# Substitutions in a nanobody modelled against a DC-UbP/UBTD2 domain protein

The target was a DC-UbP/UBTD2 N-terminal domain-containing protein from Selenastraceae.

Target sequence: MGCFQSKEEAAPGARPRGGKQEQEVAQIRKAVWKADQPLTAAELKRRRDEFWDTQPYYGGSKEIWDVLKAAVASEPALAKVLLEAAEVKVVRHDMSVSYDSRGFRYELPQFVLADPTNLLP

Starting nanobody sequence: EVQLQASGGGLVQAGGSLRLSCAASRSISGVIANGWYRQAPGKQRELVASIYPFNITYYPDSVKGRFAISRDNAENTVYLQMNSLKPEDTAVYYCNTRVTEDTEFWGQGTQVTVSS

The predicted pose of the binder on its target:
């Protein structure tokens, strides 16, 4: 089920499906980032929970969002295995941008990809 | 709130089979992974099976082809079928359910002992 061809992302202003400007990466690496303002672990958890709970309502497949969530929570080698098994094409080493087999574009913000370097206890 | 109960361990001869069960006290929403881990005395806990969205499964080479993870969402239960057991499979086995990067639940261990 599902369209595997050149369907644009559901959101207004989404990039046209079928663009091949982005190449699948060979390996995944953890993101490294610093928050503009230091975050506590509790604040970070709240932001992550809100992101994962809300994104499927704006587009994409719930199942693909779930596999991305699992991949982010996994070591890079396992993440690659999960994403390949789900036919998800990762085009950024930190997993910040990927496409499913129907061409929908998934963007993950830095705060879900890794803990910031200035995380407060 | 959520409690995981692992069961099904015991003593078995090499070449035998066991089926472990991990029952959750209630339905858990948002699960991103269910897993089975084991820990032998003096060793670090290691993953032996996991199941992800789309029923994607993963096994390390040491158990691949011998162990099979499955789940029954209607019964809130995850299973580990262990076949062709070897003495080196002797360990305490733990089940785990992961909901987020920061939120996971562990069951109590169940002992598996494989005699030669």
């Amino acid at each position: 089920m599902g369209c595997f061809q050149s369907k644009e992302e559901a959101a207004p202003g989404a990039r046209p499906r079928g663009g091949k400007q982005e190449q699948e990466v060979a390996q995944i690496r953890k993101a490294v980032w610093k928050a503009d303002q230091p975050l506590t672990a509790a604040e970070l958890k709240r932001r992550r929970d809100e992101f994962w709970d809300t994104q499927p309502y704006y587009g994409g497949s719930k199942e693909i969002w779930d596999v991305l969530k699992a991949a982010v929570a996994s070591e890079p080698a396992l993440a690659k295995v999960l994403l390949e098994a789900a036919e998800v094409k990762v085009v950024r080493h930190d997993m910040s941008v990927s496409y499913d087999s129907r061409g929908f574009r998934y963007e993950l913000p830095q705060f879900v990809l890794a803990d910031p370097t200035n995380l407060l206890p | 709130e959520v409690q995981l109960q692992a069961s099904g361990g015991g003593l078995v001869q090499a070449g035998g089979s066991l089926r472990l069960s991990c029952a959750a006290s209630r339905s858990i929403s948002g699960v991103i992974a269910n897993g089975w881990y084991r820990q032998a005395p003096g060793k670090q806990r290691e993953l032996v099976a996991s199941i992800y969205p789309f029923n994607i499964t993963y096994y390390p080479d040491s158990v691949k082809g011998r162990f099979a993870i499955s789940r029954d969402n209607a019964e809130n239960t995850v299973y580990l079928q262990m076949n062709s057991l070897k003495p080196e499979d002797t360990a305490v086995y733990y089940c785990n359910t992961r909901v987020t990067e920061d939120t996971e639940f562990w069951g109590q261990g169940t002992q598996v002992t494989v005699s030669s």

All structures and binding effects described here were computed predictions, not laboratory measurements.

## CDR3 and the CDR2 contacts

Trial 1 made E101->P and T103->I in the binder's CDR3 (numbered sequentially). E101 had rested against target A73, and T103 had grazed target K45. In essence, the pair sharply reduced predicted binding. No reliable complex emerged; proline may have distorted the loop, although neither substitution was tested alone.

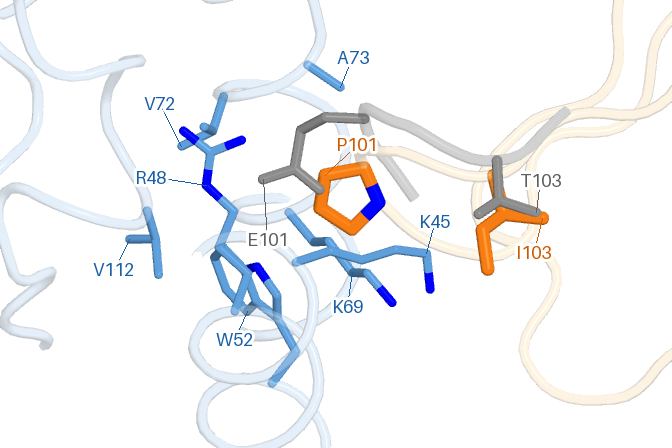
E101->P and T103->I overlaid on the earlier pose near target K45 and A73, with old side chains gray, new ones orange and target residues blue. Dashes in these pictures mark polar contacts in a single prediction; the text goes by what most predictions agree on, which may be fewer bonds.

Trial 2 combined I56->F and Y58->K in CDR2, where I56 had contacted target L82 and A85, and Y58 target L78. Together they greatly weakened modelled binding. The binder's placement became uncertain, perhaps because this nonpolar patch accommodated extra bulk or charge poorly.

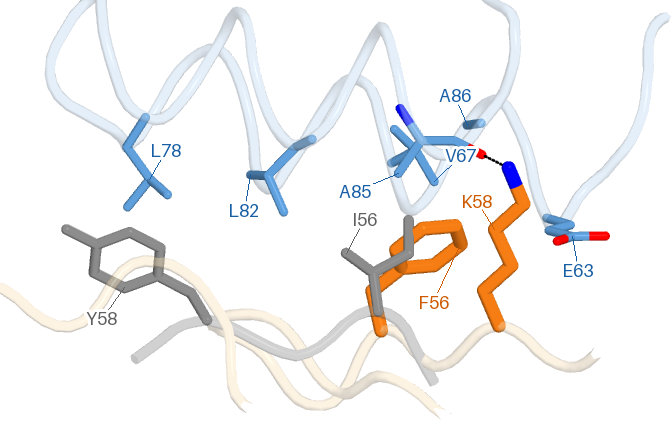
I56->F and Y58->K near target L78, L82 and A85.

Trial 3 paired I56->E, at the contact with target L82 and A85, with T103->W, beside target K45. The variant was expected to bind far less avidly than the current lead, still the starting design. Its orientation was unresolved. Burying a carboxylate or fitting a large indole could each have been costly.

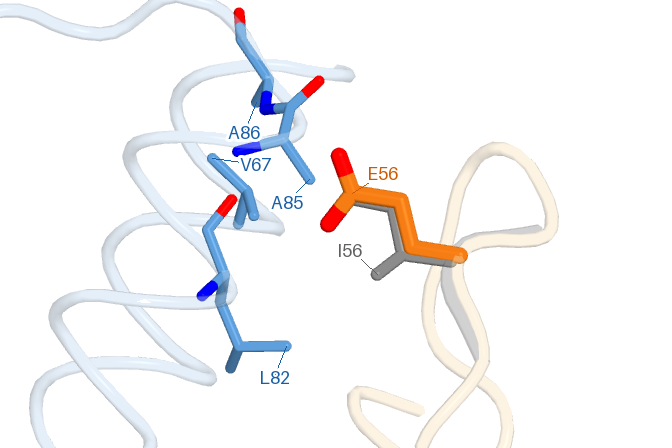
I56->E overlaid on the earlier pose near target L82, A85 and A86.

## CDR1 and CDR2 along the target's E63–A70 stretch

Trial 4 introduced I32->Y in CDR1 and F54->Y in CDR2. I32 had lain against target K69 and A70, and F54 against target E63, I64 and A86. The predicted consequence was much worse binding. No dependable arrangement was found, possibly because space was lacking for a ring at 32 or a hydroxyl at 54.

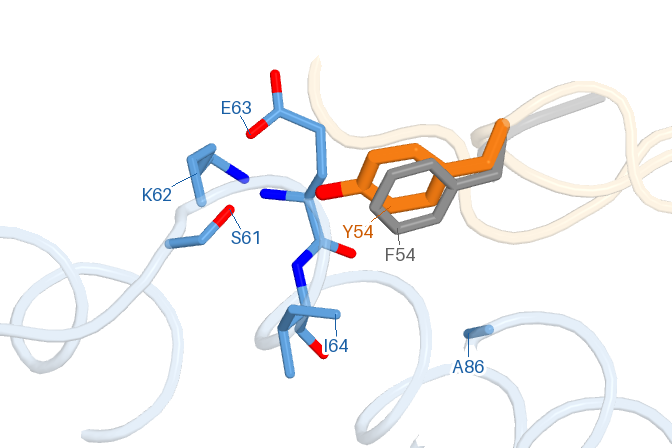
F54->Y overlaid on the earlier pose near target E63, I64 and A86.

Trial 5 made G30->M and Y58->F. Binder G30 had brushed target K69, while Y58 had met target L78. The net effect was to reduce computed binding. The interface could not be placed reliably; losing either glycine's flexibility or the tyrosine hydroxyl might have been responsible.

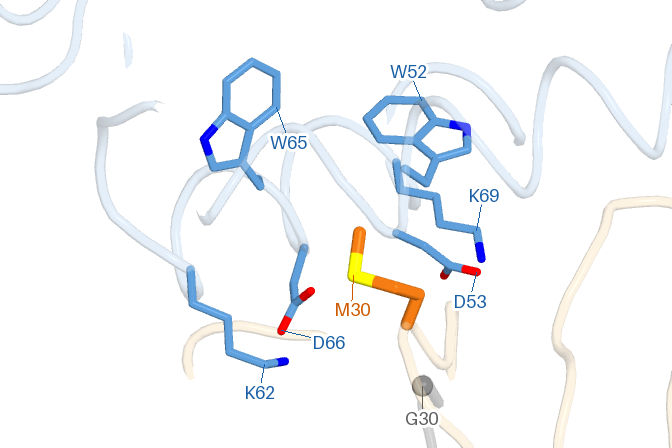
G30->M near target W65, D66 and K69.

Trial 6 combined P53->K with F54->V. Binder P53 had sat against target D66 and V67, and F54 against target E63, I64 and A86. These substitutions severely weakened predicted binding. The docking was uncertain, and any attraction between lysine and the target's acidic residues may have been outweighed by lost loop rigidity or packing.

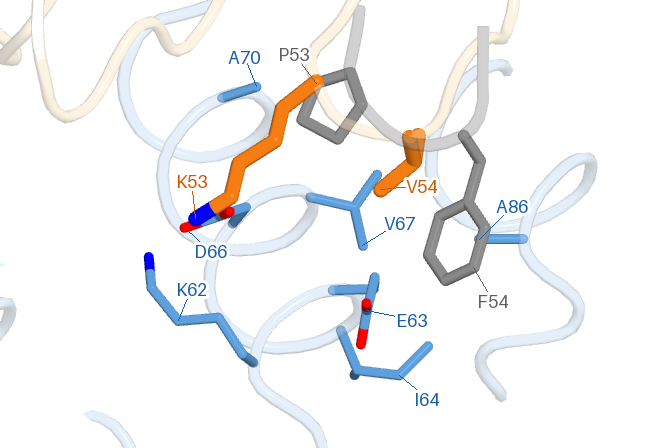
P53->K and F54->V overlaid on the earlier pose near target E63, D66 and V67.

## Around target A73, L78 and L82

Trial 7 tested E101->N alone, at the contact with target A73. This binder was expected to bind about as avidly as the current lead, which was retained. N101 made no persistent contact, suggesting that the glutamate's charge and packing had contributed little.

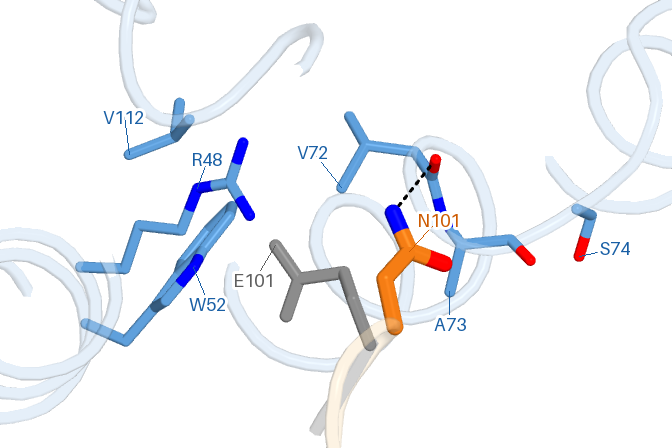
E101->N near target V72, A73 and S74.

Trial 8 made Y52->Q in CDR2, removing a ring that had touched target L82. As a result, modelled binding worsened greatly. No trustworthy complex was obtained, and the flexible, polar glutamine was probably a poor replacement for an aromatic surface against leucine.

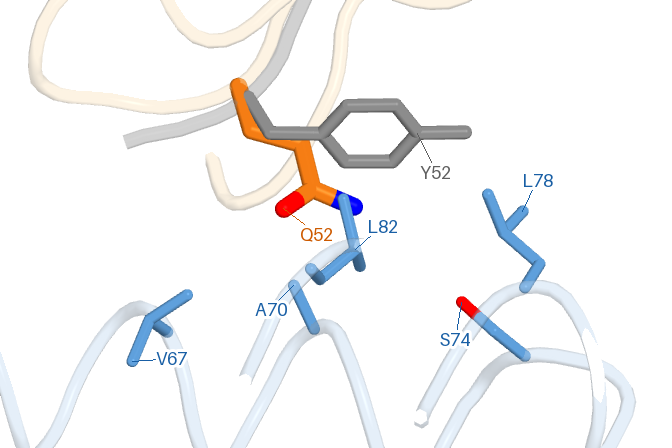
Y52->Q overlaid on the earlier pose near target L78 and L82.

Trial 9 combined Y52->F and E101->A, at the contacts with target L82 and A73, respectively. What the pair did was boost predicted binding, and the variant became the current lead. F52 reached target L78 as well as L82, while A101 kept the A73 contact. Shedding polar groups plausibly suited these nonpolar partners, although the two contributions were not separated.

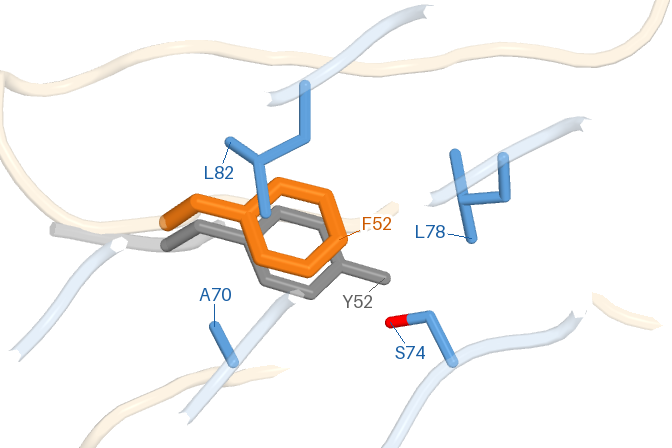
Y52->F near target L78 and L82.

Trial 10 introduced I32->P and F52->I. Binder I32 had contacted target K69 and A70, and F52 target L78 and L82. The changes strongly weakened computed binding. The binding geometry was left undefined; proline may have bent CDR1, or isoleucine may have failed to span both leucines.

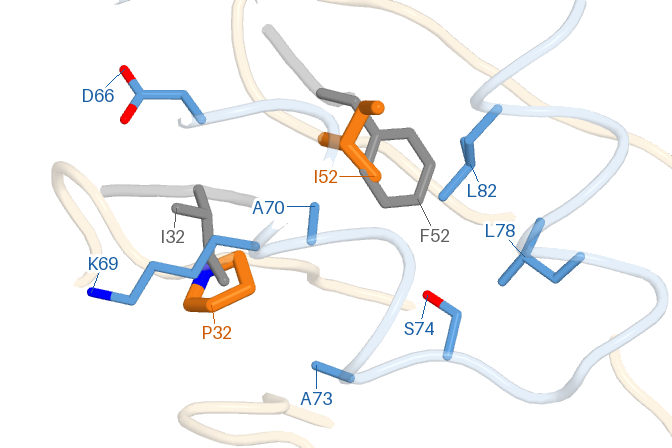
I32->P and F52->I near target K69, A70, L78 and L82.

Trial 11 made Y58->S and A101->P, at residues that had touched target L78 and A73, respectively. The variant was predicted to bind far less avidly than the current lead. It adopted no convincing orientation. Lost ring packing or a constrained CDR3 could have explained this, the latter echoing trial 1.

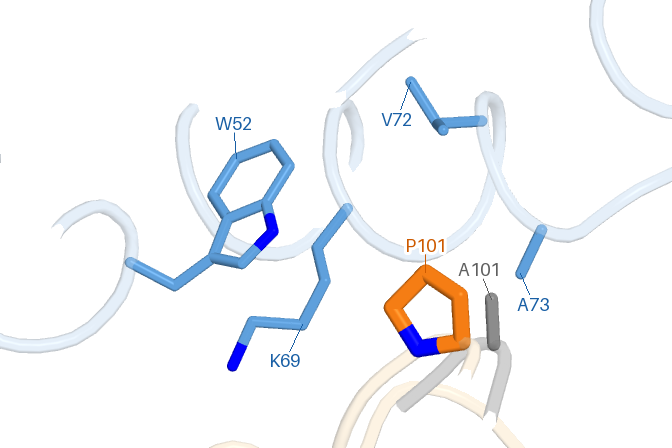
A101->P near target K69, V72 and A73.

Trial 12 paired F52->A, facing target L78 and L82, with T103->E, which replaced a marginal contact with target K45. In consequence, predicted binding fell steeply. The complex was poorly defined. Alanine probably left the leucines uncovered, though the added charge could also have mattered.

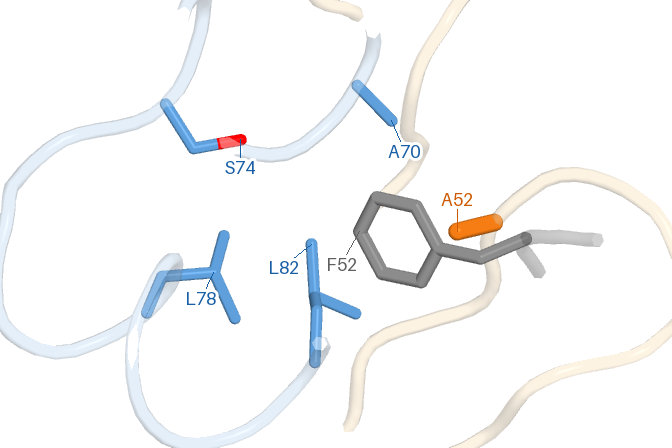
F52->A near target A70, L78 and L82.

Trial 13 combined F52->L with R98->L. Binder F52 had bridged target L78 and L82; R98, initially hydrogen-bonded to the backbone of target A73, only skimmed that residue in the current lead. The overall effect was a large reduction in modelled binding. No reliable placement resulted. Every nonaromatic replacement at 52 had fared badly, suggesting that hydrophobicity alone was insufficient, although losing R98 may have contributed.

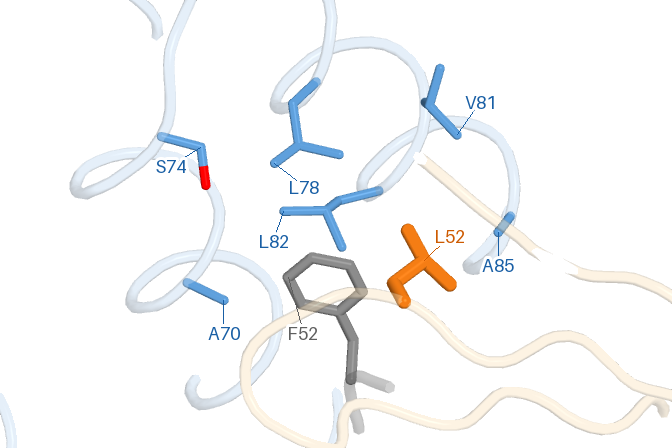
F52->L near target L78, V81 and L82.

## The CDR3 edge and the surface around target V67 and A70

Trial 14 made T100->S and D102->T in CDR3. T100 had leaned on target K69, and D102 had formed a salt bridge with target R48. The substitutions strengthened predicted binding, and both were carried forward. S100 only grazed K69, and T102 had no lasting target contact. These diminished contacts did not explain the gain.

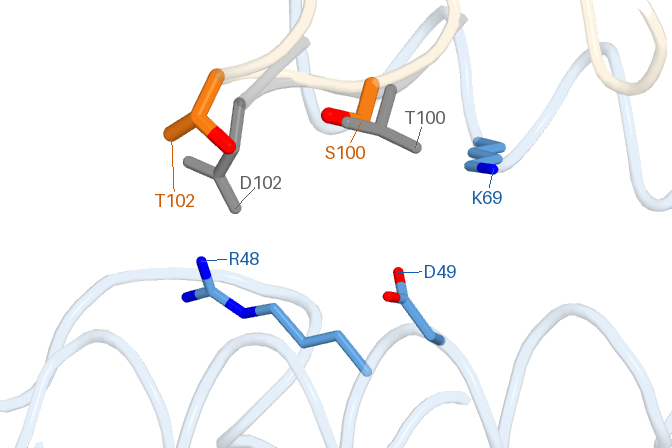
T100->S and D102->T near target R48, D49 and K69.

Trial 15 introduced A33->I in CDR1 and N55->D in CDR2, where neither residue had consistently touched the target. The variant was expected to bind more avidly than the current lead and replaced it. I33 met target A70, D55 made no steady contact, and binder F54 lost its contact with target A86. Added nonpolar packing was a plausible cause, but an effect of D55 could not be excluded.

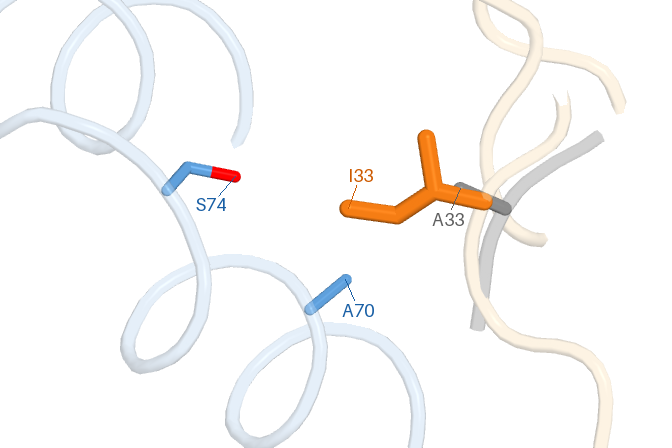
A33->I near target A70 and S74.

Trial 16 combined P53->L with R98->S. Binder P53 had pressed against target D66 and V67, and R98 had lightly touched target A73. The computed consequence was far poorer binding. The binder could not be positioned with confidence. As in trial 6, proline's compact ring may have been needed to shape CDR2, but its removal was not isolated.

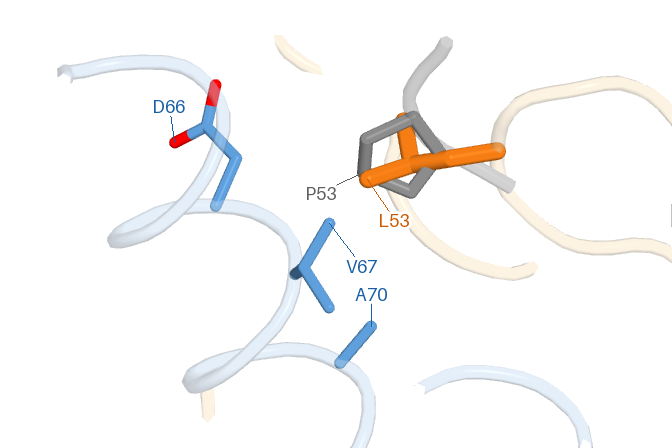
P53->L near target D66, V67 and A70.

Trial 17 tested F54->L alone, replacing a ring that by then contacted target E63, I64 and V67. What this did was improve predicted binding, and it joined the current lead. L54 kept the E63 and V67 contacts, while binder P53 gained one with target A70. The smaller side chain may have let the loop settle closer while preserving nonpolar packing.

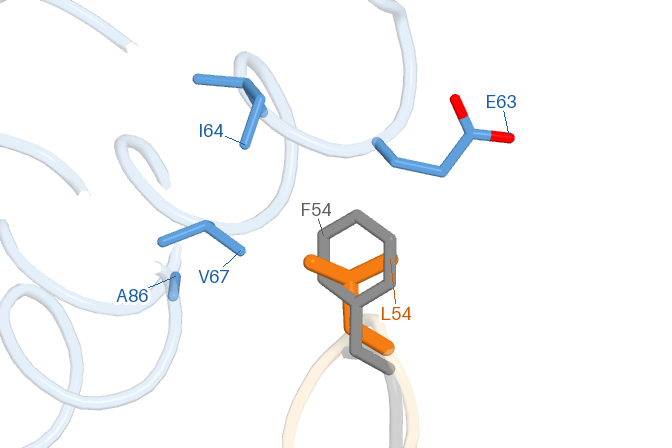
F54->L near target E63, I64 and V67.

Trial 18 made A101->S, at the contact with target A73. The substitution left modelled binding about as it was and was not adopted. S101 made only glancing contact with target V72 and A73, consistent with trial 7 in suggesting that this side chain contributed little.

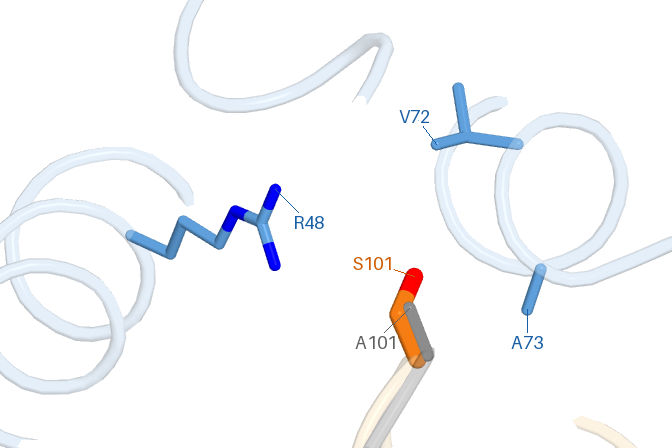
A101->S near target R48, V72 and A73.

## The complete interface

The best design came from trial 17 and carried A33->I, Y52->F, F54->L, N55->D, T100->S, E101->A and D102->T. Its interface was modelled with confidence, and it was predicted to bind far better than the starting nanobody.

Final sequence: EVQLQASGGGLVQAGGSLRLSCAASRSISGVIINGWYRQAPGKQRELVASIFPLDITYYPDSVKGRFAISRDNAENTVYLQMNSLKPEDTAVYYCNTRVSATTEFWGQGTQVTVSS

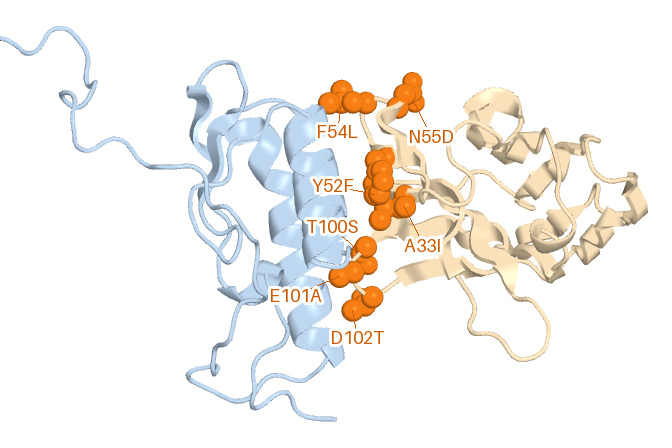
The final complex, with the target pale blue, the binder pale orange and side chains that differ from the start as orange spheres.

The predictions favored largely nonpolar packing by CDR1 and CDR2 against the target's helices. Binder F52, I56 and Y58 covered target L78, L82, A85 and A86, with the clearest preference being an aromatic ring at 52. Isoleucines at binder 32 and 33 met target A70, while proline at 53 and leucine at 54 lay along target E63 to A70; leucine was preferred to phenylalanine at 54. In CDR3, V99 made a backbone hydrogen bond to target K69, position 101 tolerated several side chains, and the salt bridge to target R48 was dispensable.

The predictions disfavored a nonaromatic residue at binder 52. On the weaker evidence of paired substitutions, they also argued against replacing binder I32, P53 or Y58, placing a charge or an aromatic ring at 56, and introducing proline at 101.